Biochemist: The target is the PhnA protein from Hyphomicrobiales, possibly just one domain of it: MPTVENERINARSDGGTTHIVIETQNIIETRMLDGSVSRTKGLKSLRLQNGAAVNHIDDDTFKIVQTDEIIRRVK

The starting minibinder is: SVALKAIEKELKKLVPKLSKKNKKQLREFARDLLKKHGGGKHKATAQDVKDFAADLVEFFRNQGLNVKRLKRALKSMKPKDFAGVVRIAIELAQ

Structure prediction before any mutation:
């Protein structure tokens, strides 16, 4: 099952620590009746560069799962 | 089916724990997947089942949720159950 990287998001904690959040999606391939392959983007997965899991709270707000630390999108 | 009921039971525990954004994502993903399977008329393959199960488990795990029971329940899913499970995901993520 292929995986694509969609975006790298710069985020910062209240304490000023900067993180890069990496958004990926698996690609789900469906073989159609006519023999062609259709592709569906899977569910998004968020991780820090170090691999730590990140939960998407809203468009600009994320949580590092292991630490419960809130980080926010920056430009 | 027994598989559908077991999977539904586990999704009922996990889906309410999702953020609003992640419920919307699950709902949209499941709707798109069902559409590509003709609303259930396009028979799923064993590979479709495997890929969907893996992606769904990863989704819940990435949010720090315990996926052990869901993963076990999804192992019993057969191609004939696929559309039913996808529909359950849509309903629960409303």
């Amino acid at each position: 099952m292929p995986t694509v990287e969609n975006e790298r998001i710069n985020a910062r904690s209240d304490g000023g620590t900067t993180h890069i959040v990496i958004e990926t999606q698996n690609i789900i391939e469906t073989r159609m009746l006519d023999g062609s392959v259709s592709r569906t983007k899977g569910l998004k997965s968020l991780r820090l560069q170090n691999g730590a899991a990140v939960n998407h709270i809203d468009d600009d707000t994320f949580k590092i799962v292991q630490t419960d630390e809130i980080i926010r999108r920056v430009k | 089916s027994v598989a559908l009921k077991a999977i539904e039971k586990e999704l009922k525990k996990l889906v309410p724990k999702l953020s609003k954004k992640n419920k919307k994502q699950l709902r949209e993903f499941a709707r798109d997947l069902l559409k590509k399977h003709g609303g259930g008329k396009h028979k799923a393959t064993a590979q479709d089942v495997k890929d969907f199960a893996a992606d769904l488990v990863e989704f819940f795990r990435n949010q720090g949720l315990n996926v052990k029971r869901l993963k076990r329940a999804l192992k019993s899913m057969k191609p004939k159950d696929f559309a039913g499970v996808v529909r359950i995901a849509i309903e629960l993520a409303q």

Structural biologist: Every structure and outcome here is computed, not measured.

Biochemist: If we make Ser19Met/His37Tyr/Glu58Gln in the binder, do we lose affinity?

Structural biologist: Yes, predicted affinity falls sharply. In the parent sequence, Ser19 hydrogen-bonds to the backbone of target His56, His37 rests on target Thr30, and Glu58 bonds to target Asn26 and forms a salt bridge with target Arg47. The variant cannot be placed reliably, so no single substitution can be blamed.

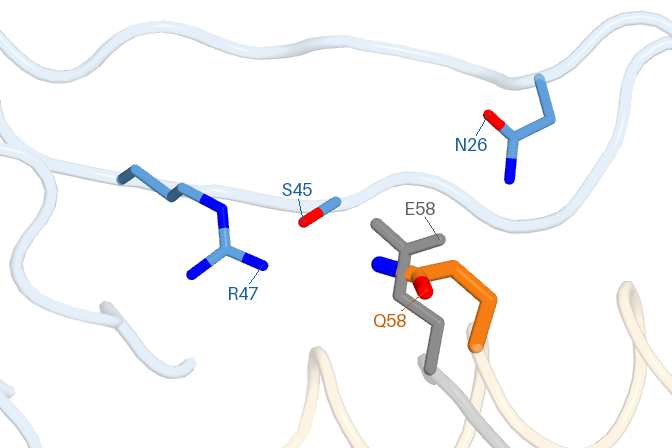
Glu58Gln, overlaid on the parent's pose near target Asn26, Ser45 and Arg47, with the old side chain gray, the new orange and target residues blue. Each close-up shows one of several predicted models, with close polar atoms joined by dashes; the text follows the consensus of the predictions, so the two can differ.

Biochemist: Classify Asp48Leu as affinity-enhancing, affinity-reducing or neutral.

Structural biologist: Affinity-enhancing, by prediction, so it joins the parent sequence. In the binder's third helix, Asp48 grazes target Glu29 and Thr30, while leucine grazes target Ile28 and Thr30. Such light contacts explain little, though removing a negative charge near a glutamate may help.

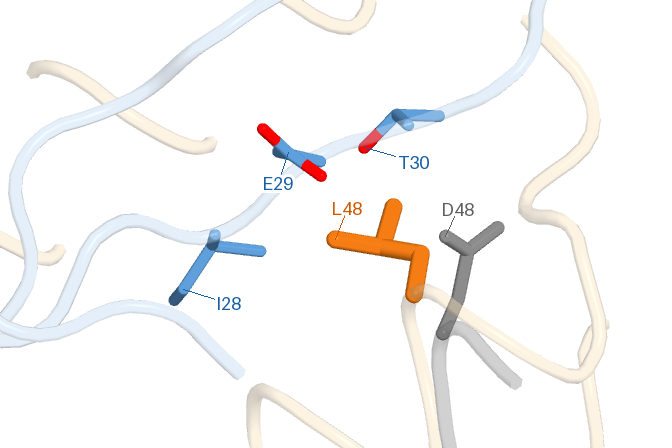
Asp48Leu beside target Ile28, Glu29 and Thr30.

Biochemist: Does Phe29Gln/Asp51Phe/Asp55Asn retain less affinity than the parent sequence?

Structural biologist: Yes, it is predicted to retain less. Phe29, in the second helix, covers target Ile28, Lys41, Gly42 and Leu43; glutamine reaches only the last two. Asn55 lacks the aspartate's hydrogen bond to target Asn26. Phe51 adds target Glu29 to its contacts, but the individual effects cannot be separated.

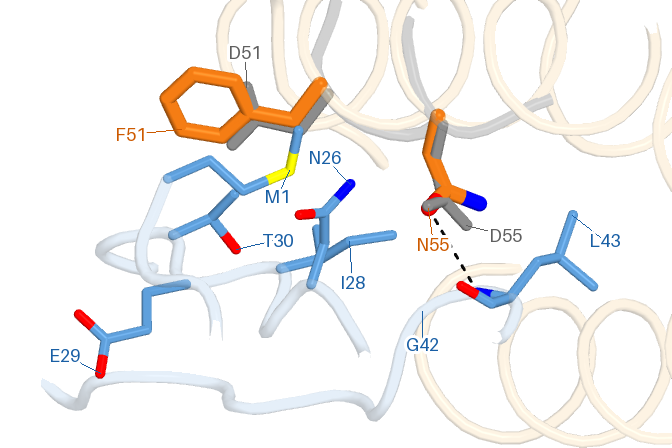
Asp55Asn and Asp51Phe near target Met1, Asn26, Ile28 and Leu43.

Biochemist: Tell me whether Gln25Asn gains or loses affinity.

Structural biologist: It gains predicted affinity and is carried forward. The shorter amide, in the second helix, still lies against target Lys44 and hydrogen-bonds to its backbone, but leaves target Leu43. It may make that bond with less flexibility to surrender, although no new contact accounts for the gain.

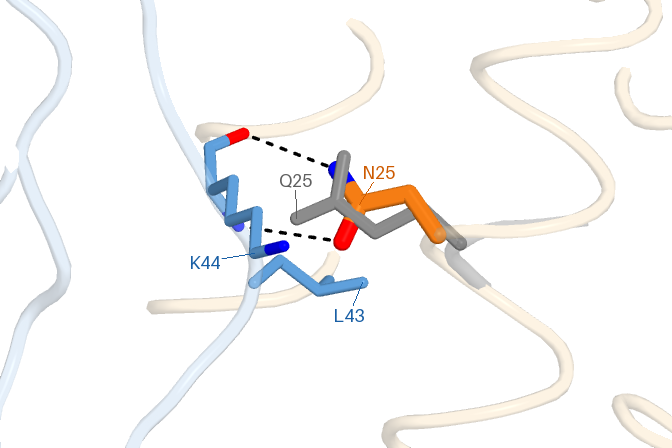
Gln25Asn beside target Leu43 and Lys44.

Biochemist: Would Phe29His/Leu56Val/Phe59Leu cost us affinity?

Structural biologist: Yes, a great deal in the prediction. His29 bonds to the backbone of target Lys41 but loses target Ile28. Val56 skims target Leu43 and Leu59 sits against it, like their predecessors. All three side chains shrink, which may loosen the hydrophobic packing around that leucine.

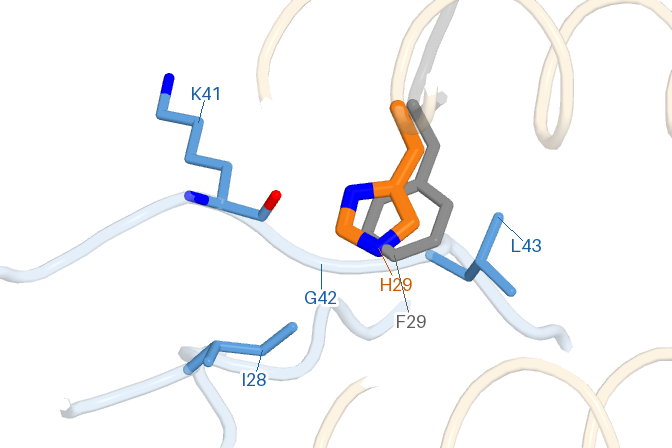
Phe29His near target Ile28, Lys41, Gly42 and Leu43.

Biochemist: How would you classify Asp55Arg?

Structural biologist: Strongly affinity-reducing, as modelled. From the third helix, Asp55 hydrogen-bonds to target Asn26 and the backbone of target Leu43. Arginine makes neither bond, merely lying against target Met1 and Asn26. The site appears to suit a short hydrogen-bond acceptor rather than a long, positive donor.

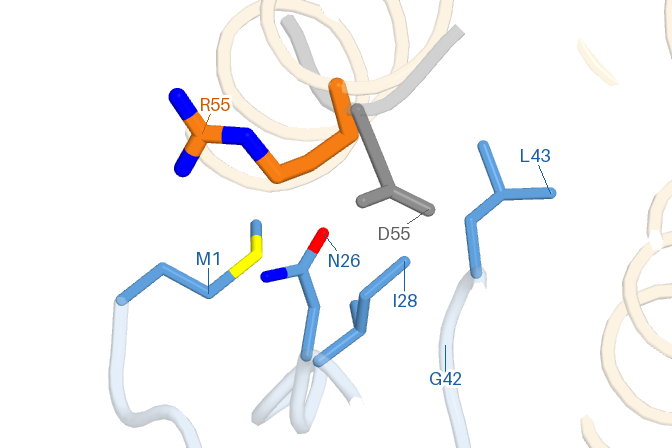
Asp55Arg near target Met1, Asn26 and Leu43.

Biochemist: Does Asn25Ser hold less affinity than the parent sequence?

Structural biologist: Yes, its expected affinity is lower. Both the packing and the backbone bond with target Lys44 disappear, leaving only a glancing contact with target Leu43. Serine is probably too short to span the gap.

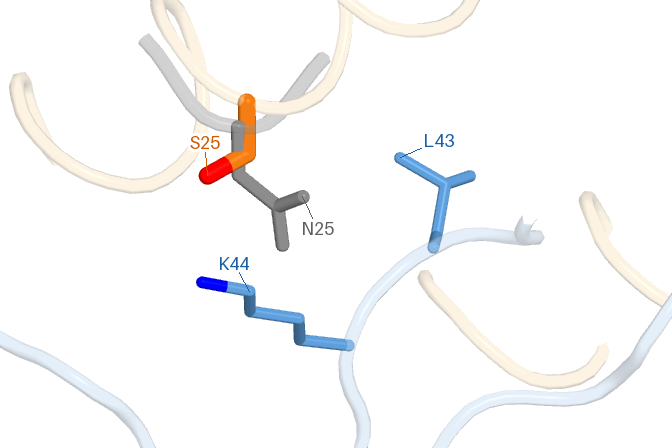
Asn25Ser beside target Leu43 and Lys44.

Biochemist: Does Asn25Phe/Leu26Met/Asp51Phe gain or lose affinity?

Structural biologist: Neither; predicted affinity is about the same, and the parent sequence stays. Phe25 gives up the backbone bond but lies against target Lys44 and His56. Met26 has less contact with target Leu43 than leucine does. Phe51 keeps target Met1 and Ile28 and adds Glu29. Gains and losses may cancel.

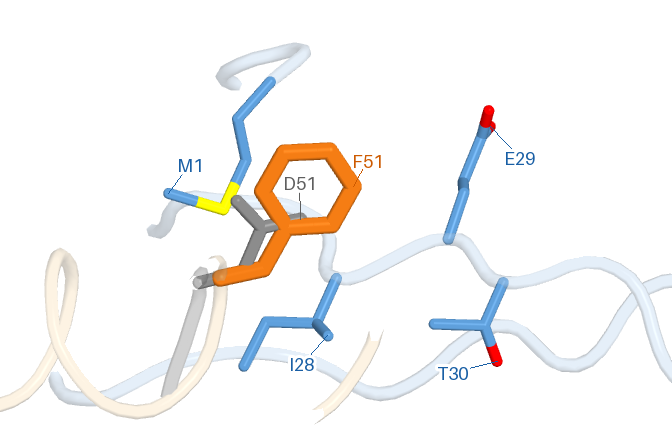
Asp51Phe near target Met1, Ile28, Glu29 and Thr30.

Biochemist: If we make Phe59Leu alone, do we lose affinity?

Structural biologist: Yes, computed affinity drops steeply. Leucine still meets target Leu43 from the third helix, but binder Ser19 leaves target Ile57, and binder Asn22 loses its bond to the backbone of target His56. The ring may therefore help seat that end of the interface.

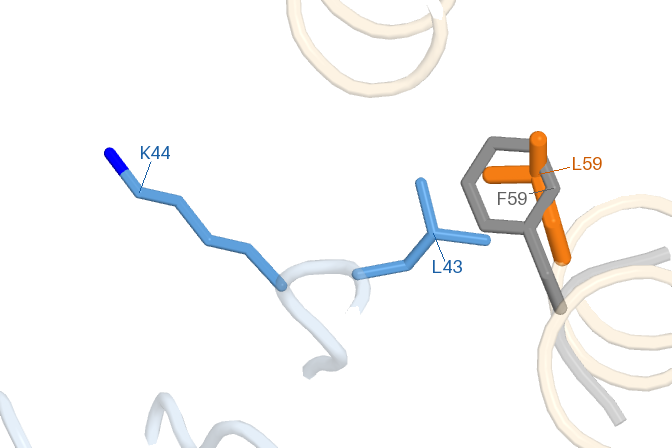
Phe59Leu beside target Leu43 and Lys44.

Biochemist: Which class does Asp51Glu/Phe59Tyr/Asn62Ile fall into?

Structural biologist: Affinity-reducing, by a wide predicted margin. Glu51 still touches target Met1 and Ile28, and Tyr59 target Leu43. Ile62 can only pack against target Ser45, where asparagine hydrogen-bonds, and binder Glu58 loses its bond to target Asn26. Those bonds or the added tyrosine hydroxyl could matter, but neither is isolated.

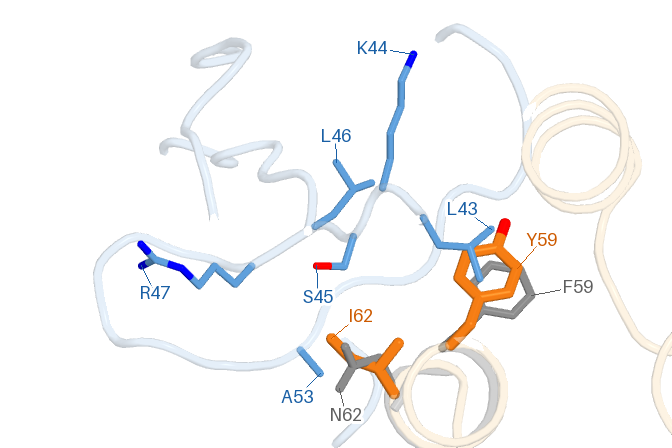
Asn62Ile and Phe59Tyr near target Leu43, Ser45 and Arg47.

Biochemist: Does Phe59Arg retain less affinity than the parent sequence?

Structural biologist: Yes, far less is predicted. Arginine reaches target Leu43, but puts a charge against a hydrophobic side chain. As with leucine, binder Ser19 and Asn22 lose contacts with target Ile57 and His56. Simply touching Leu43 seems insufficient.

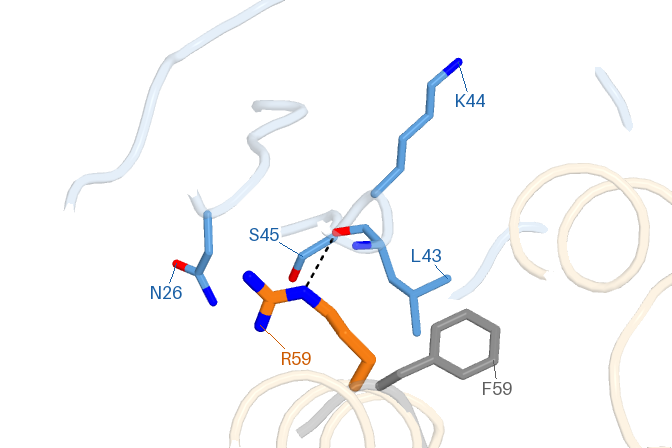
Phe59Arg near target Asn26, Leu43, Lys44 and Ser45.

Biochemist: Tell me whether Thr45Asn/Gln47Glu/Asp51Tyr gains or loses affinity.

Structural biologist: It gains in the prediction and becomes the parent sequence. Binder positions 45 and 47, previously without a stable contact, both now hydrogen-bond to the backbone of target Arg31, and Glu47 also rests on target Thr30. Tyr51 lies against target Met1 and Ile28, hydrophobic partners that plausibly suit a ring better than aspartate. Binder His37 and His42 also pick up target Met32. The credit belongs to the set.

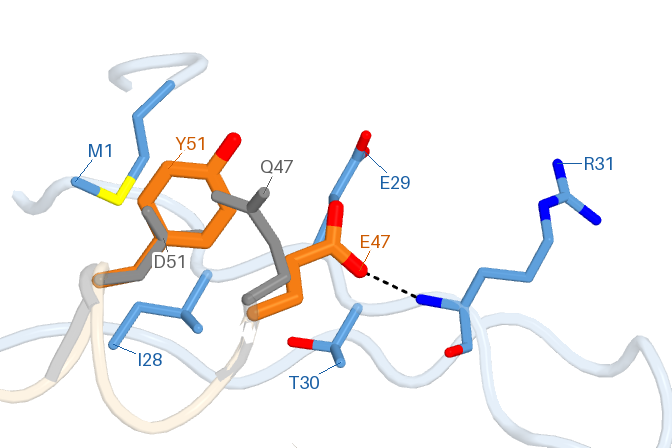
Asp51Tyr and Gln47Glu near target Met1, Ile28, Thr30 and Arg31.

Biochemist: Do we lose affinity with Asn45Phe/Leu48Lys/Tyr51Lys?

Structural biologist: Yes, the modelled loss is large. Phe45, in the binder's loop, gives up the bond to target Arg31 and finds no lasting partner. Lys48 stays on target Thr30, while Lys51 keeps target Ile28 and bonds to the backbone of target Glu29 but leaves target Met1. The missing loop bond and the two new charges could each contribute.

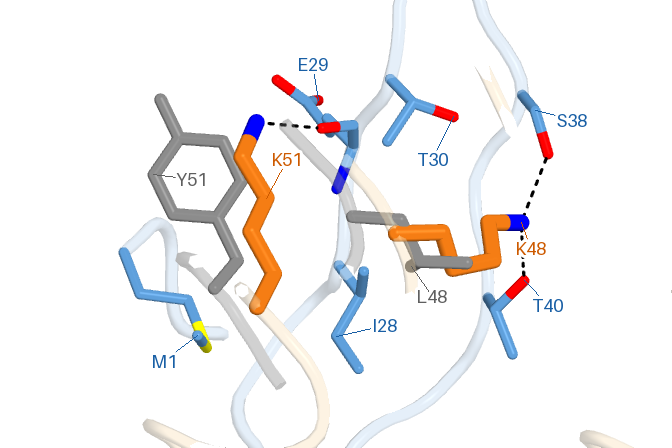
Tyr51Lys and Leu48Lys near target Met1, Ile28, Glu29 and Thr30.

Biochemist: Classify Phe59Lys for me.

Structural biologist: Affinity-reducing, according to the prediction. Lysine lies against target Leu43 and adds a bond to the backbone of target Lys44, while binder Asn62 loses its bond to target Arg47. The new bond apparently cannot replace phenylalanine's broad, nonpolar face.

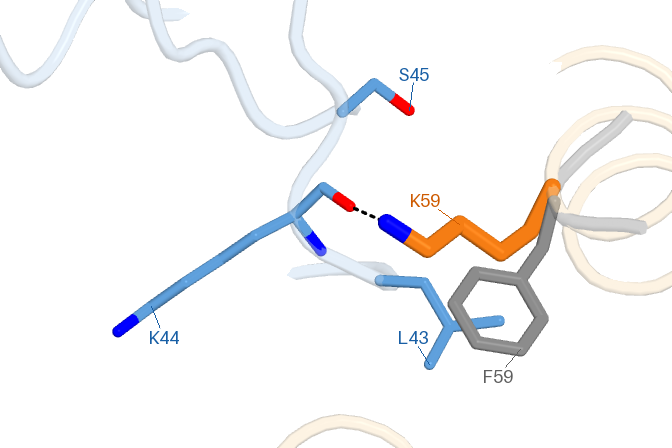
Phe59Lys beside target Leu43, Lys44 and Ser45.

Biochemist: Does Leu26Arg/Asp32Leu/Tyr51Phe hold less affinity than the parent sequence?

Structural biologist: Yes, much less by prediction, and no dependable binding arrangement emerges. In the parent, Leu26 packs against target Leu43, Asp32 brushes target Thr40, and Tyr51 covers target Met1 and Ile28. A charge beside Leu43 is a plausible culprit, but that is only an inference.

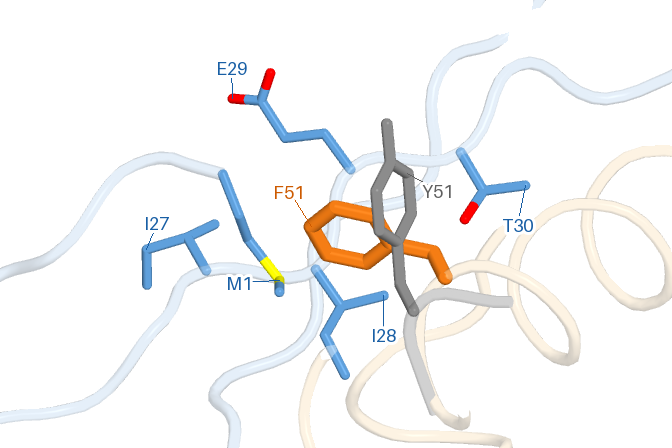
Tyr51Phe, overlaid on the parent's pose near target Met1, Ile28 and Thr30.

Biochemist: Is affinity gained or lost with Lys43His/Asn45Val/Glu58Leu?

Structural biologist: It is predicted to be lost. His43 settles on target Leu33, where lysine only grazes target Met32, but Val45 drops the bond to target Arg31. Binder His42 also loses target Met32, Asp34 and Ser36, suggesting a displaced loop. Leu58 swaps a faint contact with target Arg47 for one with target Asn26.

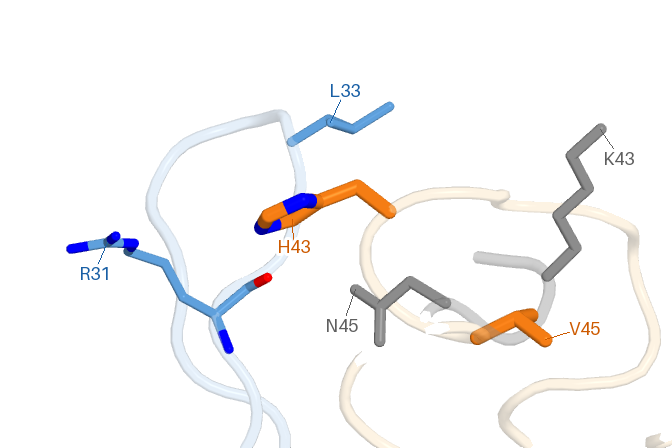
Lys43His and Asn45Val near target Arg31 and Leu33, with the old binder overlaid on the new pose.

Biochemist: If we make Gln63Ser, does affinity fall?

Structural biologist: No, predicted affinity is roughly kept, and the parent sequence stands. Gln63 packs against target Asn55, whereas Ser63 bonds to it through the binder's backbone. Binder Asn22 and Asn62 each lose a hydrogen bond, yet the long side chain appears dispensable.

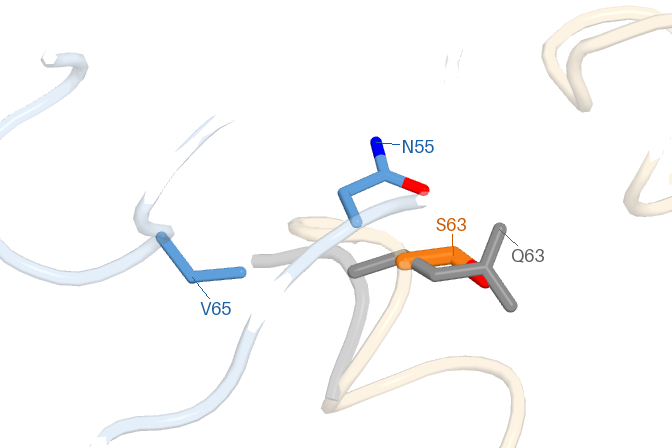
Gln63Ser near target Asn55 and Val65.

Biochemist: Is Lys21His/Asn25Tyr/Tyr51Phe affinity-enhancing, affinity-reducing or neutral?

Structural biologist: Affinity-reducing, as computed. His21 and Tyr25 both hydrogen-bond to target His56, but Lys21's salt bridge with target Asp59 and Asn25's backbone bond with target Lys44 are gone. Phe51 keeps tyrosine's contacts. The new bonds may be poorer than those they replace.

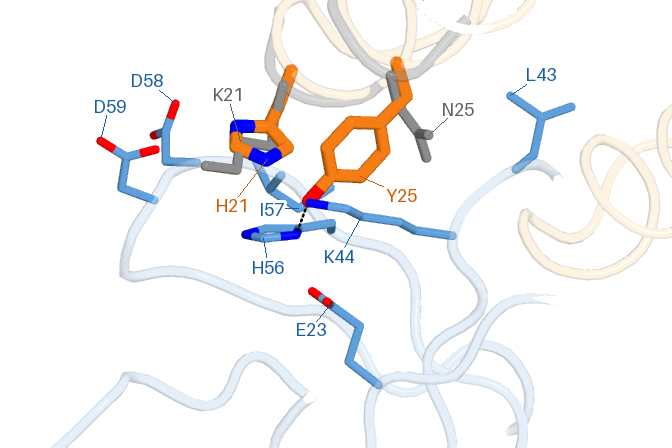
Lys21His and Asn25Tyr near target Lys44, His56 and Asp59.

Biochemist: Which design is best overall?

Structural biologist: The one carrying Gln25Asn/Thr45Asn/Gln47Glu/Asp48Leu/Asp51Tyr. It has a confidently modelled interface and is predicted to bind far better than the start: SVALKAIEKELKKLVPKLSKKNKKNLREFARDLLKKHGGGKHKANAELVKYFAADLVEFFRNQGLNVKRLKRALKSMKPKDFAGVVRIAIELAQ

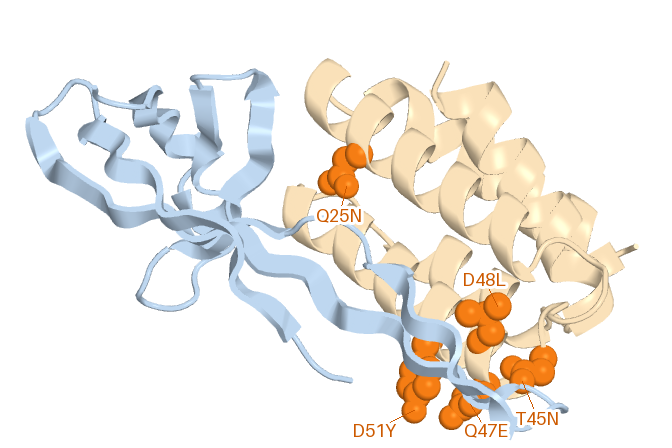
The final complex, with the target pale blue, the binder pale orange and side chains that differ from the start as orange spheres.

Biochemist: What does this target want from a binder?

Structural biologist: The predictions favor a hydrophobic cluster around target Leu43, made of binder Leu26, Phe29 and Phe59. The evidence is firmest for Phe59, where leucine, arginine and lysine each do worse alone. Beside that cluster, they favor short polar side chains that reach the target's backbone: binder Asp55 for target Leu43, and binder Asn25 for target Lys44.

Along target Ile28 to Arg31, they favor leucine over aspartate at binder position 48 and, as a group, Asn45 and Glu47 for backbone bonds with Tyr51 for packing. Binder Lys21's salt bridge to target Asp59 and binder Asn62's bonds to target Ser45 and Arg47 look worth keeping, though neither residue is changed alone. Binder position 63 tolerates serine.

The predictions disfavor positive charges at binder positions 55 and 59, serine at 25, and combinations that shrink the rings around target Leu43 or put a hydrophobic residue at binder position 45.